# Interface variants of a minibinder against a 4'-phosphopantetheinyl transferase

A phenylalanine on a target loop, surrounded by side chains from the beginning, middle and end of the binder, was the most distinctive residue of the site. The target was a 4'-phosphopantetheinyl transferase superfamily protein from Eubacteriales, and its partner was a 71-residue minibinder. All structures and binding outcomes described here were computational predictions, not measurements.

Target sequence: MRVFIMSADDVKEKHIDICKKYFPHRYEKSLSFHSENDAKLCIAASYLIYTFAKAEEKDIYFLRNNKPYIKNSPVFFNVSHSKKYAVIAVAPSEVGVDIEKAEEKNLVCARRVFLENERKWINNETSKFSVLWTLKESVMKALGEGFALAPKDFDVMPFLDNKSITVGDTELWAYTAVYDGYSVSLCLSNEPKNKFEGIEIVRIK

Starting binder sequence: MITREELKEAVRRFIDSESFRSARDAEEATDRLLRQLGVSDEDPFYFIVFKHLNRVMEEGSADPDDLFNRF

Modelled complex:
């Protein structure tokens, strides 16, 4: 299972050129950001979509809660960004990906987003918070439910034992890895063949 | 239930308000905004709003279009 990651710091003219040519509205959006880092993340995400989802902006349409899909393609994809990184995952069925930097300041939110058993596992540890949050977000993004599905509506602890969960009528598998102090979680709607190998995070320049 | 676009617009206005400027930290700011919107602090977007407001406090600005970490 692969997640492709790109740093804003690695965005160069070749990535900008691809974004400008194939993602013109996203290129214009990148020019509107106050932060150079945010602009570069927008360009990086566009490059990742072009390269790994094999799609351009005109091929993308949106369904519930602005989840993007590719016209006339068997490929599903999902993107996320946090701080200096953008990520993409691609799959033959619904997929969600989330990246979050582990930060102590986020711990105050634990009682609002996690079930009691999940909070006991987190045990006020910053890295464990980001692991469970990225698992939660990856599930919500895979399903495309937006605010209709809340973090407290389901328990992600079974994923830590390589077990699936069911949300509504949908069975899901999710996995997490740590990269450079970030948690990266991937949620799949089909059981992966190599689930014991975990996520391979592949850095793109 | 509030829509994603309504939440983005509410955040945009709130960042420019005295209610945001007078908040002591991102937790207080988030609680104020959600109270003004009439939503529970257990709503699905608490952490998303918290991260965004905390970023505005630390960096001086952030684009509400990044609120949902989407396409």
């Amino acid at each position: 299972m692969r997640v492709f990651i790109m740093s804003a710091d690695d965005v160069k003219e070749k990535h900008i050129d691809i974004c400008k040519k194939y993602f013109p509205h996203r290129y214009e959006k990148s020019l509107s950001f106050h932060s150079e880092n945010d602009a570069k993340l927008c360009i990086a995400a566009s490059y990742l979509i072009y390269t790994f989802a094999k799609a351009e902006e005109k091929d993308i349409y949106f369904l519930r809660n602005n989840k993007p899909y590719i016209k006339n393609s068997p490929v599903f994809f999902n993107v996320s960004h946090s701080k200096k990184y953008a990520v993409i995952a691609v799959a033959p069925s619904e997929v969600g990906v989330d990246i979050e930097k582990a930060e102590e300041k986020n711990l105050v939110c634990a009682r609002r987003v996690f079930l009691e058993n999940e909070r006991k596992w987190i045990n006020n540890e910053t890295s464990k918070f980001s692991v469970l949050w990225t698992l939660k977000e990856s599930v919500m993004k895979a399903l495309g439910e937006g605010f209709a599905l809340a973090p407290k509506d389901f328990d992600v602890m079974p994923f830590l034992d390589n077990k699936s969960i069911t949300v509504g009528d949908t069975e899901l598998w999710a996995y997490t890895a740590v990269y450079d102090g970030y948690s990266v979680s991937l949620c799949l709607s089909n059981e992966p063949k190599n689930k014991f190998e975990g996520i391979e995070i592949v850095r793109i320049k | 239930m509030i829509t994603r676009e309504e939440l983005k617009e509410a955040v945009r206005r709130f960042i420019d308000s005295e209610s945001f400027r007078s908040a002591r930290d991102a937790e207080e700011a988030t609680d104020r905004l959600l109270r003004q919107l009439g939503v529970s602090d257990e709503d699905p977007f608490y952490f998303i709003v918290f991260k965004h407001l905390n970023r505005v406090m630390e960096e001086g600005s952030a684009d509400p279009d990044d609120l949902f970490n989407r396409f």

Besides enclosing that residue, target Phe147, the binder laid its fourth helix against target Lys105, Val108 and Cys109 and placed acidic side chains around target Arg112. Each round was built on, and compared with, the best design so far, called the current lead.

## The terminal pocket and the loop before helix 4

Round 1 combined p.Glu27Ile, p.Phe47Tyr and p.Phe71Tyr, and ranked worse than the starting design. Binder position 27 lost its salt bridge to target Arg112. Tyr47 formed a hydrogen bond with target Glu137 but left Asn106, Cys109 and Phe129, while Tyr71 stayed in its largely hydrophobic pocket without reaching target Ile49. The whole binder also shifted, and no single mutation could be blamed.

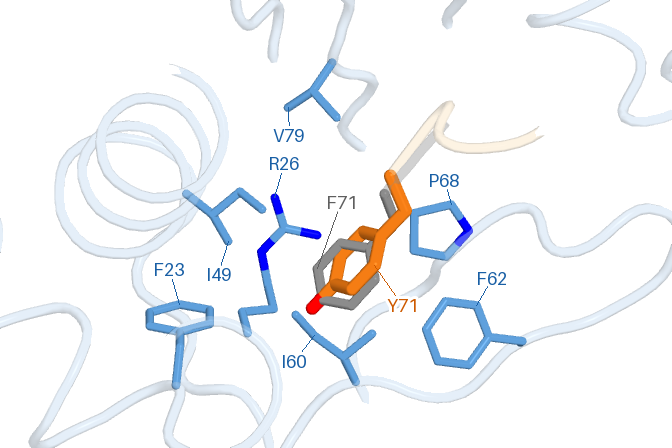
The p.Phe71Tyr mutation, with the old side chain in gray, the new one in orange, and target residues including Arg26, Ile49, Ile60, Phe62 and Pro68 in blue. Here and below, any dashes link polar atoms that lie close in one sampled model; the text counts only contacts that most of the models share.

In round 2, p.Asp43Gly made predicted binding far stronger and gave a new lead. The binder's loop aspartate had made no consistent target contact, and glycine only grazed target Ala150 and Pro151. Its neighbours Asp41 and Glu42, however, now rested against target Arg112 and Lys152, respectively. Lacking a side chain, glycine may have let the loop bend more easily or settle closer.

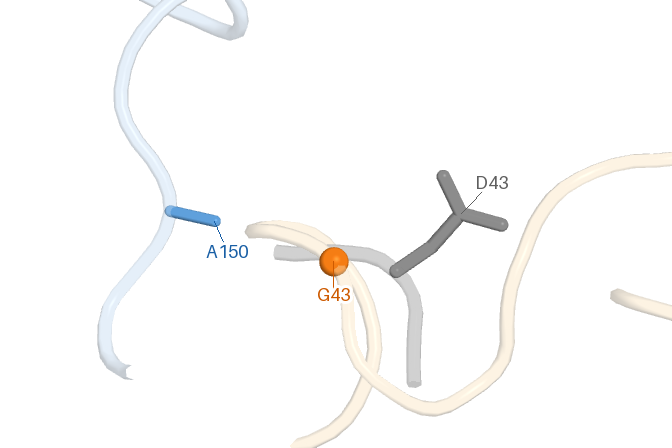
The p.Asp43Gly mutation beside target Ala150.

Round 3 introduced p.Arg55Gln, p.Asp66Tyr and p.Phe71Glu, and scored below the current lead. At binder position 55, a salt bridge with target Asp38 became a hydrogen bond. Tyr66 spread across target Phe33, Asp38, Leu41, Cys42 and His81, but Glu71 gave up the pocket lined by target Ile49, Ile60, Phe62 and Pro68. A carboxylate suits such a lining poorly, making it a plausible, though not isolated, cause.

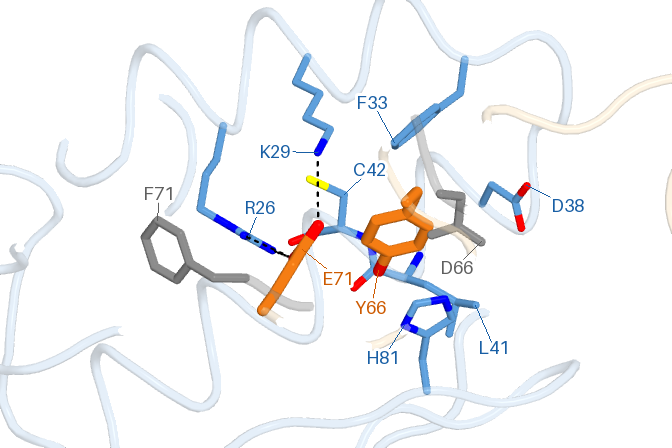
The p.Phe71Glu and p.Asp66Tyr mutations with target residues including Arg26, Lys29, Phe33, Asp38 and His81.

## Helix 4 and its flanking loops

With p.Asn54Phe, round 4 ranked about level with the current lead, which was retained. Both side chains lay against target Lys105. The ring found no additional partner, and binder Glu58 lost its salt bridge to that lysine, so any benefit from a larger nonpolar surface may have been cancelled.

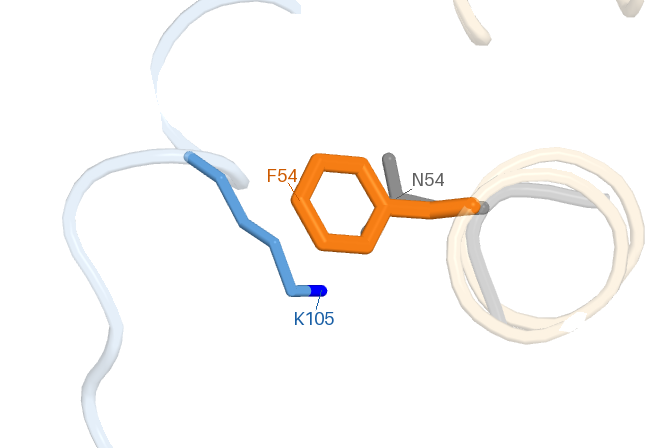
The p.Asn54Phe mutation next to target Lys105.

The round 5 variant, carrying p.Asp41Leu, p.Asn54Phe and p.Asp66Asn, was expected to be a stronger binder, and all three mutations were carried forward. Binder Asp66 had sat near another negative charge, target Asp38, whereas the neutral Asn66 hydrogen-bonded to it and touched target Phe33. Leu41 remained against target Arg112 without the former salt bridge, and Phe54 lay on target Lys105. Relief of charge repulsion was a likely explanation, since p.Asn54Phe alone had made little difference, but the contributions of positions 41 and 66 were not separated.

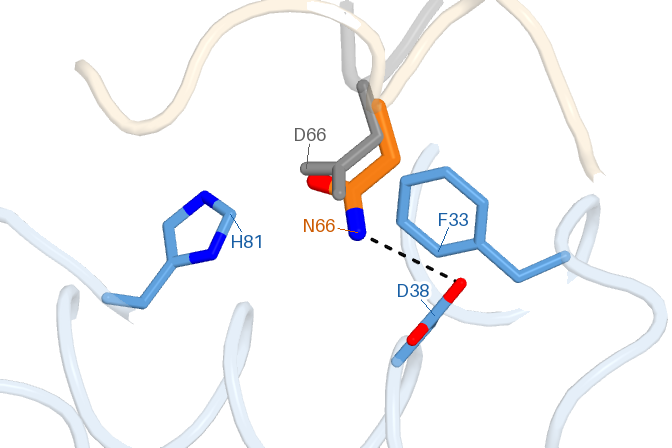
The p.Asp66Asn mutation among target Phe33, Asp38 and His81.

Round 6 tested p.Pro44Asn, p.Phe50Tyr and p.Asp63Phe; predicted binding was essentially unchanged, and none was kept. Binder Asn44 hydrogen-bonded to the target backbone at Phe147 and Leu149, as Tyr50 did at Lys105. Position 63 exchanged target Phe33 for His34. The added hydrogen bonds brought no net gain, perhaps because polar groups must give up water to form them.

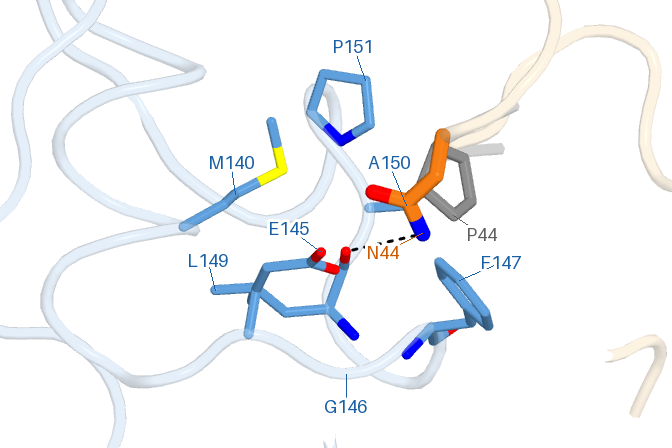
The p.Pro44Asn mutation with target residues including Gly146, Phe147, Leu149 and Ala150.

In round 7, p.Ile48His scored above the current lead and was adopted. Binder Ile48 had lacked a lasting partner on the target, whereas histidine lay against target Trp133 and hydrogen-bonded to Glu137. An imidazole ring offers both a flat face and polar nitrogens, which probably suited a spot where an aromatic and an acidic residue met.

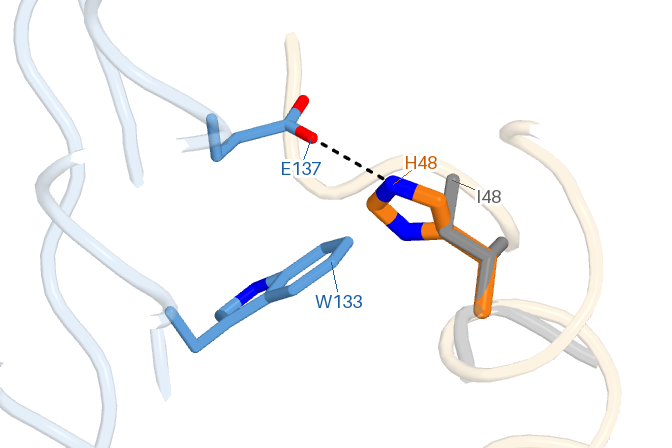
The p.Ile48His mutation with target Trp133 and Glu137.

Round 8, p.Phe45Ile, ranked about the same and was not retained. Isoleucine touched target Phe147 as the binder's phenylalanine had, suggesting that nonpolar surface was sufficient here even without a ring.

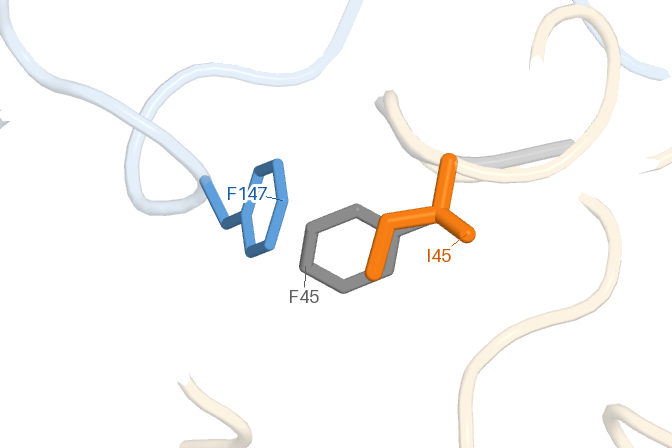
The p.Phe45Ile mutation beside target Phe147.

## The basic patches and the terminal pocket

Round 9 brought together p.Leu41Glu, p.Tyr46Trp and p.Phe71Lys, and predicted binding was far weaker. Binder Glu41 formed a salt bridge with target Arg112, and Trp46 preserved the contacts with target Cys109 and Arg112. Lys71, however, abandoned the hydrophobic pocket and lay near the positive charge of target Lys29. Lost burial together with repulsion seemed the likeliest cause, although the other mutations may have contributed.

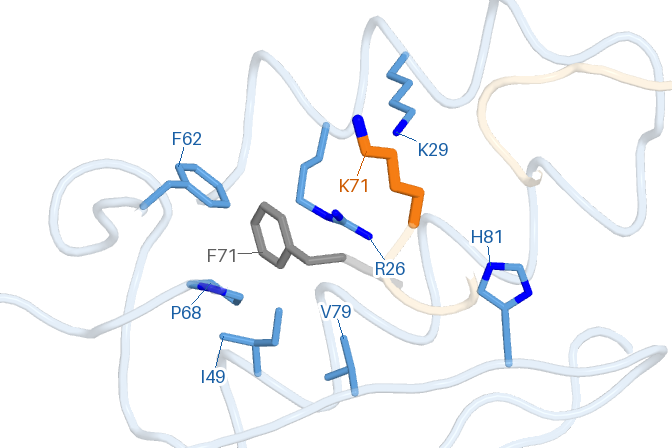
The p.Phe71Lys mutation with target residues including Arg26, Lys29, Ile49, Phe62 and Pro68.

In round 10, p.Phe54Arg scored on a par with the current lead and did not replace it. Arginine stayed against target Lys105 and added a salt bridge to Glu103 and a hydrogen bond to Asn106. It also approached target Lys83, whose like charge may have offset those gains.

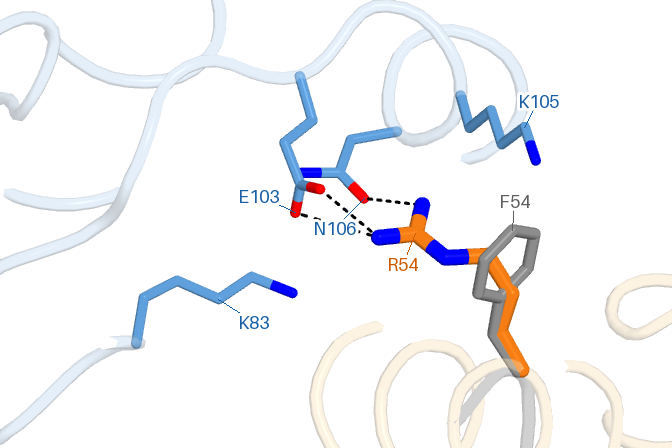
The p.Phe54Arg mutation among target Lys83, Glu103, Lys105 and Asn106.

Round 11 combined p.Phe54Glu, p.Arg70Glu and p.Phe71Tyr with no clear change in predicted binding, so the lead stood. Binder Glu54 gained a salt bridge to target Lys105, while position 70 lost its own to target Glu137 and instead bonded through its backbone to target His81. Tyr71 kept the pocket contacts apart from target Val79. Gains and losses may have balanced, and tyrosine appeared tolerable in this combination.

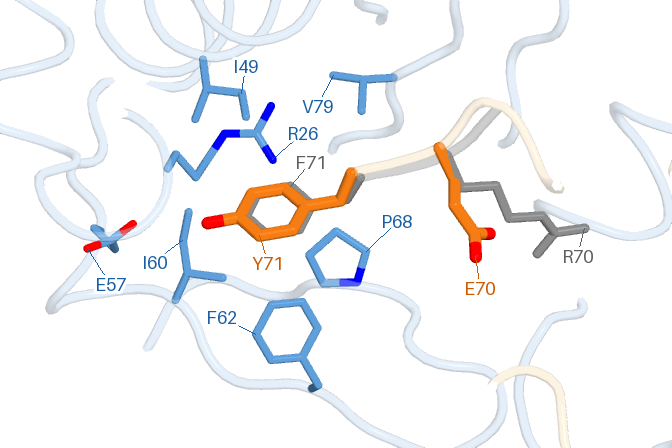
The p.Phe71Tyr and p.Arg70Glu mutations with target residues including Arg26, Ile49, Ile60, Phe62 and Pro68.

## Around target Phe147, Arg112 and Phe62

The p.Phe45Tyr variant of round 12 ranked alongside the current lead and was set aside. Its ring still lay on target Phe147, and the hydroxyl found no target partner. Together with round 8, this suggested a tolerant hydrophobic contact.

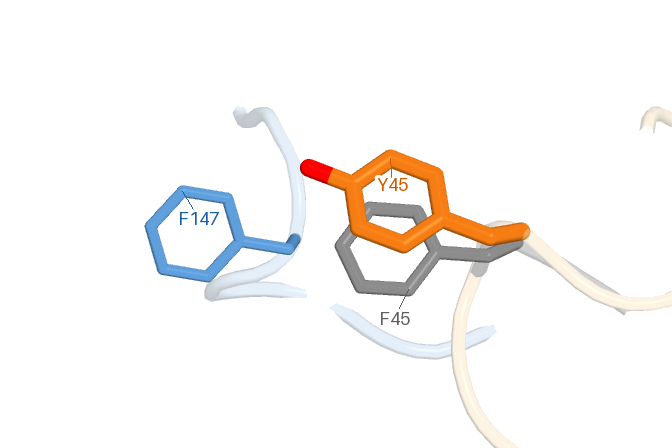
The p.Phe45Tyr mutation next to target Phe147.

In round 13, p.Leu41Trp gave a design expected to be a weaker binder. The binder's leucine had rested against target Arg112, whereas tryptophan held no stable contact with the target. The indole may have been too bulky to occupy the same place beside the arginine.

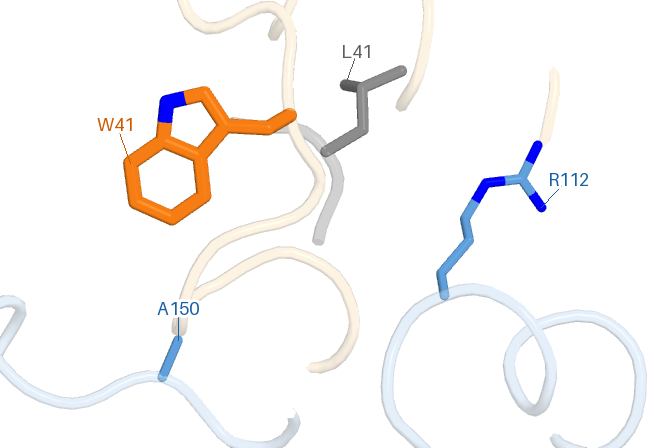
The p.Leu41Trp mutation with target Arg112 and Ala150.

Round 14 tested p.Phe71Trp, which left predicted binding much as it was and was not adopted. Tryptophan retained the contacts with target Arg26, Ile49, Ile60, Phe62 and Pro68, though not Val79, and its backbone hydrogen-bonded to target Arg26 and Lys29. The pocket apparently accepted a larger ring without rewarding it.

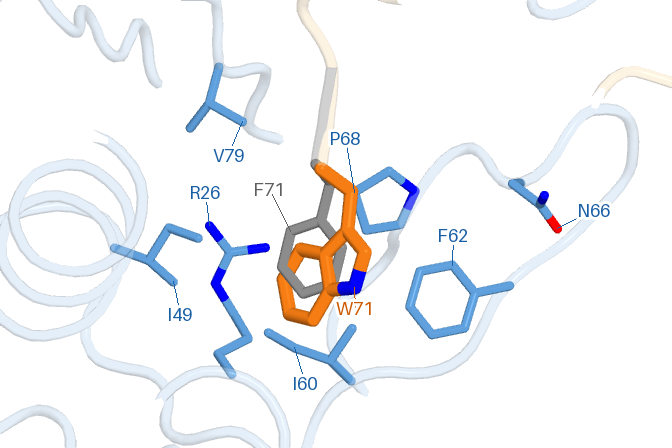
The p.Phe71Trp mutation among target residues including Arg26, Ile49, Ile60, Phe62 and Val79.

With p.Glu42Asp, round 15 scored neither clearly above nor below the current lead, which stayed in place. The shorter acid kept the salt bridge to target Lys152 and added one to Arg112. The contacts did not explain why the extra pairing brought no gain.

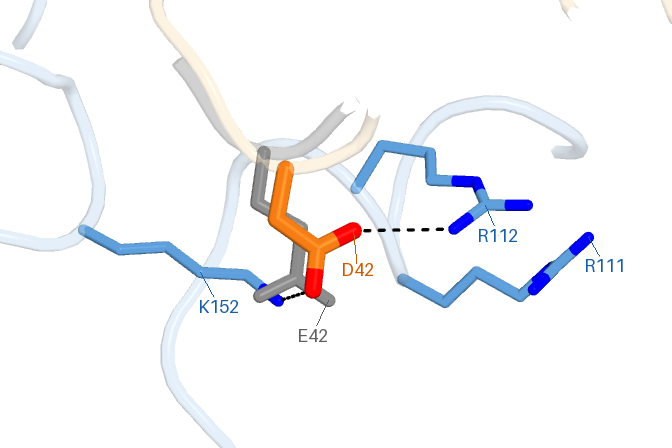
The p.Glu42Asp mutation with target Arg111, Arg112 and Lys152.

## The interface as a whole

The best design was the lead from round 7, which carried p.Asp41Leu, p.Asp43Gly, p.Ile48His, p.Asn54Phe and p.Asp66Asn. It ranked far better than the starting design, and its interface was predicted with confidence.

Final binder sequence: MITREELKEAVRRFIDSESFRSARDAEEATDRLLRQLGVSLEGPFYFHVFKHLFRVMEEGSADPDNLFNRF

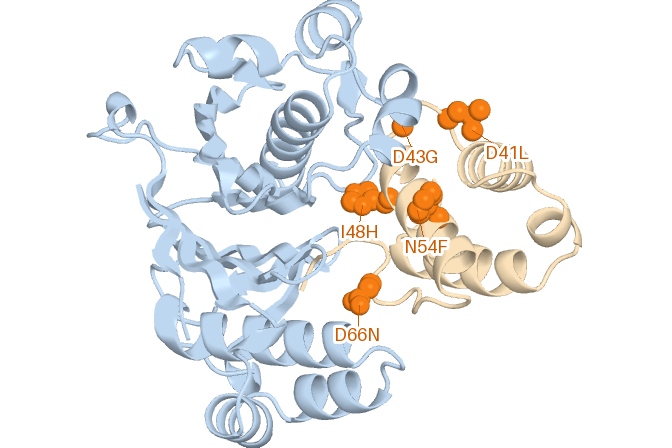
The whole final complex, with the target in pale blue, the binder in pale orange, and side chains that differ from the start as orange spheres.

The predictions most clearly favored glycine at binder position 43, beside target Ala150, and histidine at 48, against target Trp133 and Glu137, since each was tested alone. With less certainty, they favored a neutral hydrogen-bonding residue at 66, facing target Asp38, and an aromatic ring at 71, in the pocket around target Phe62.

Binder Tyr46, Phe47 and Phe50 supplied the aromatic face around target Cys109, while Asp31, Lys51 and Arg55 paired with target Arg112, Glu100 and Asp38, respectively, although none was varied alone. Position 45 accepted phenylalanine, isoleucine or tyrosine against target Phe147, position 42 accepted either acid, and position 54 tolerated varied chemistry. The choices that the predictions argued against were aspartate at 43, tryptophan at 41 and, on the evidence of combined mutations, an acid at 66 or a charged side chain of either sign at 71.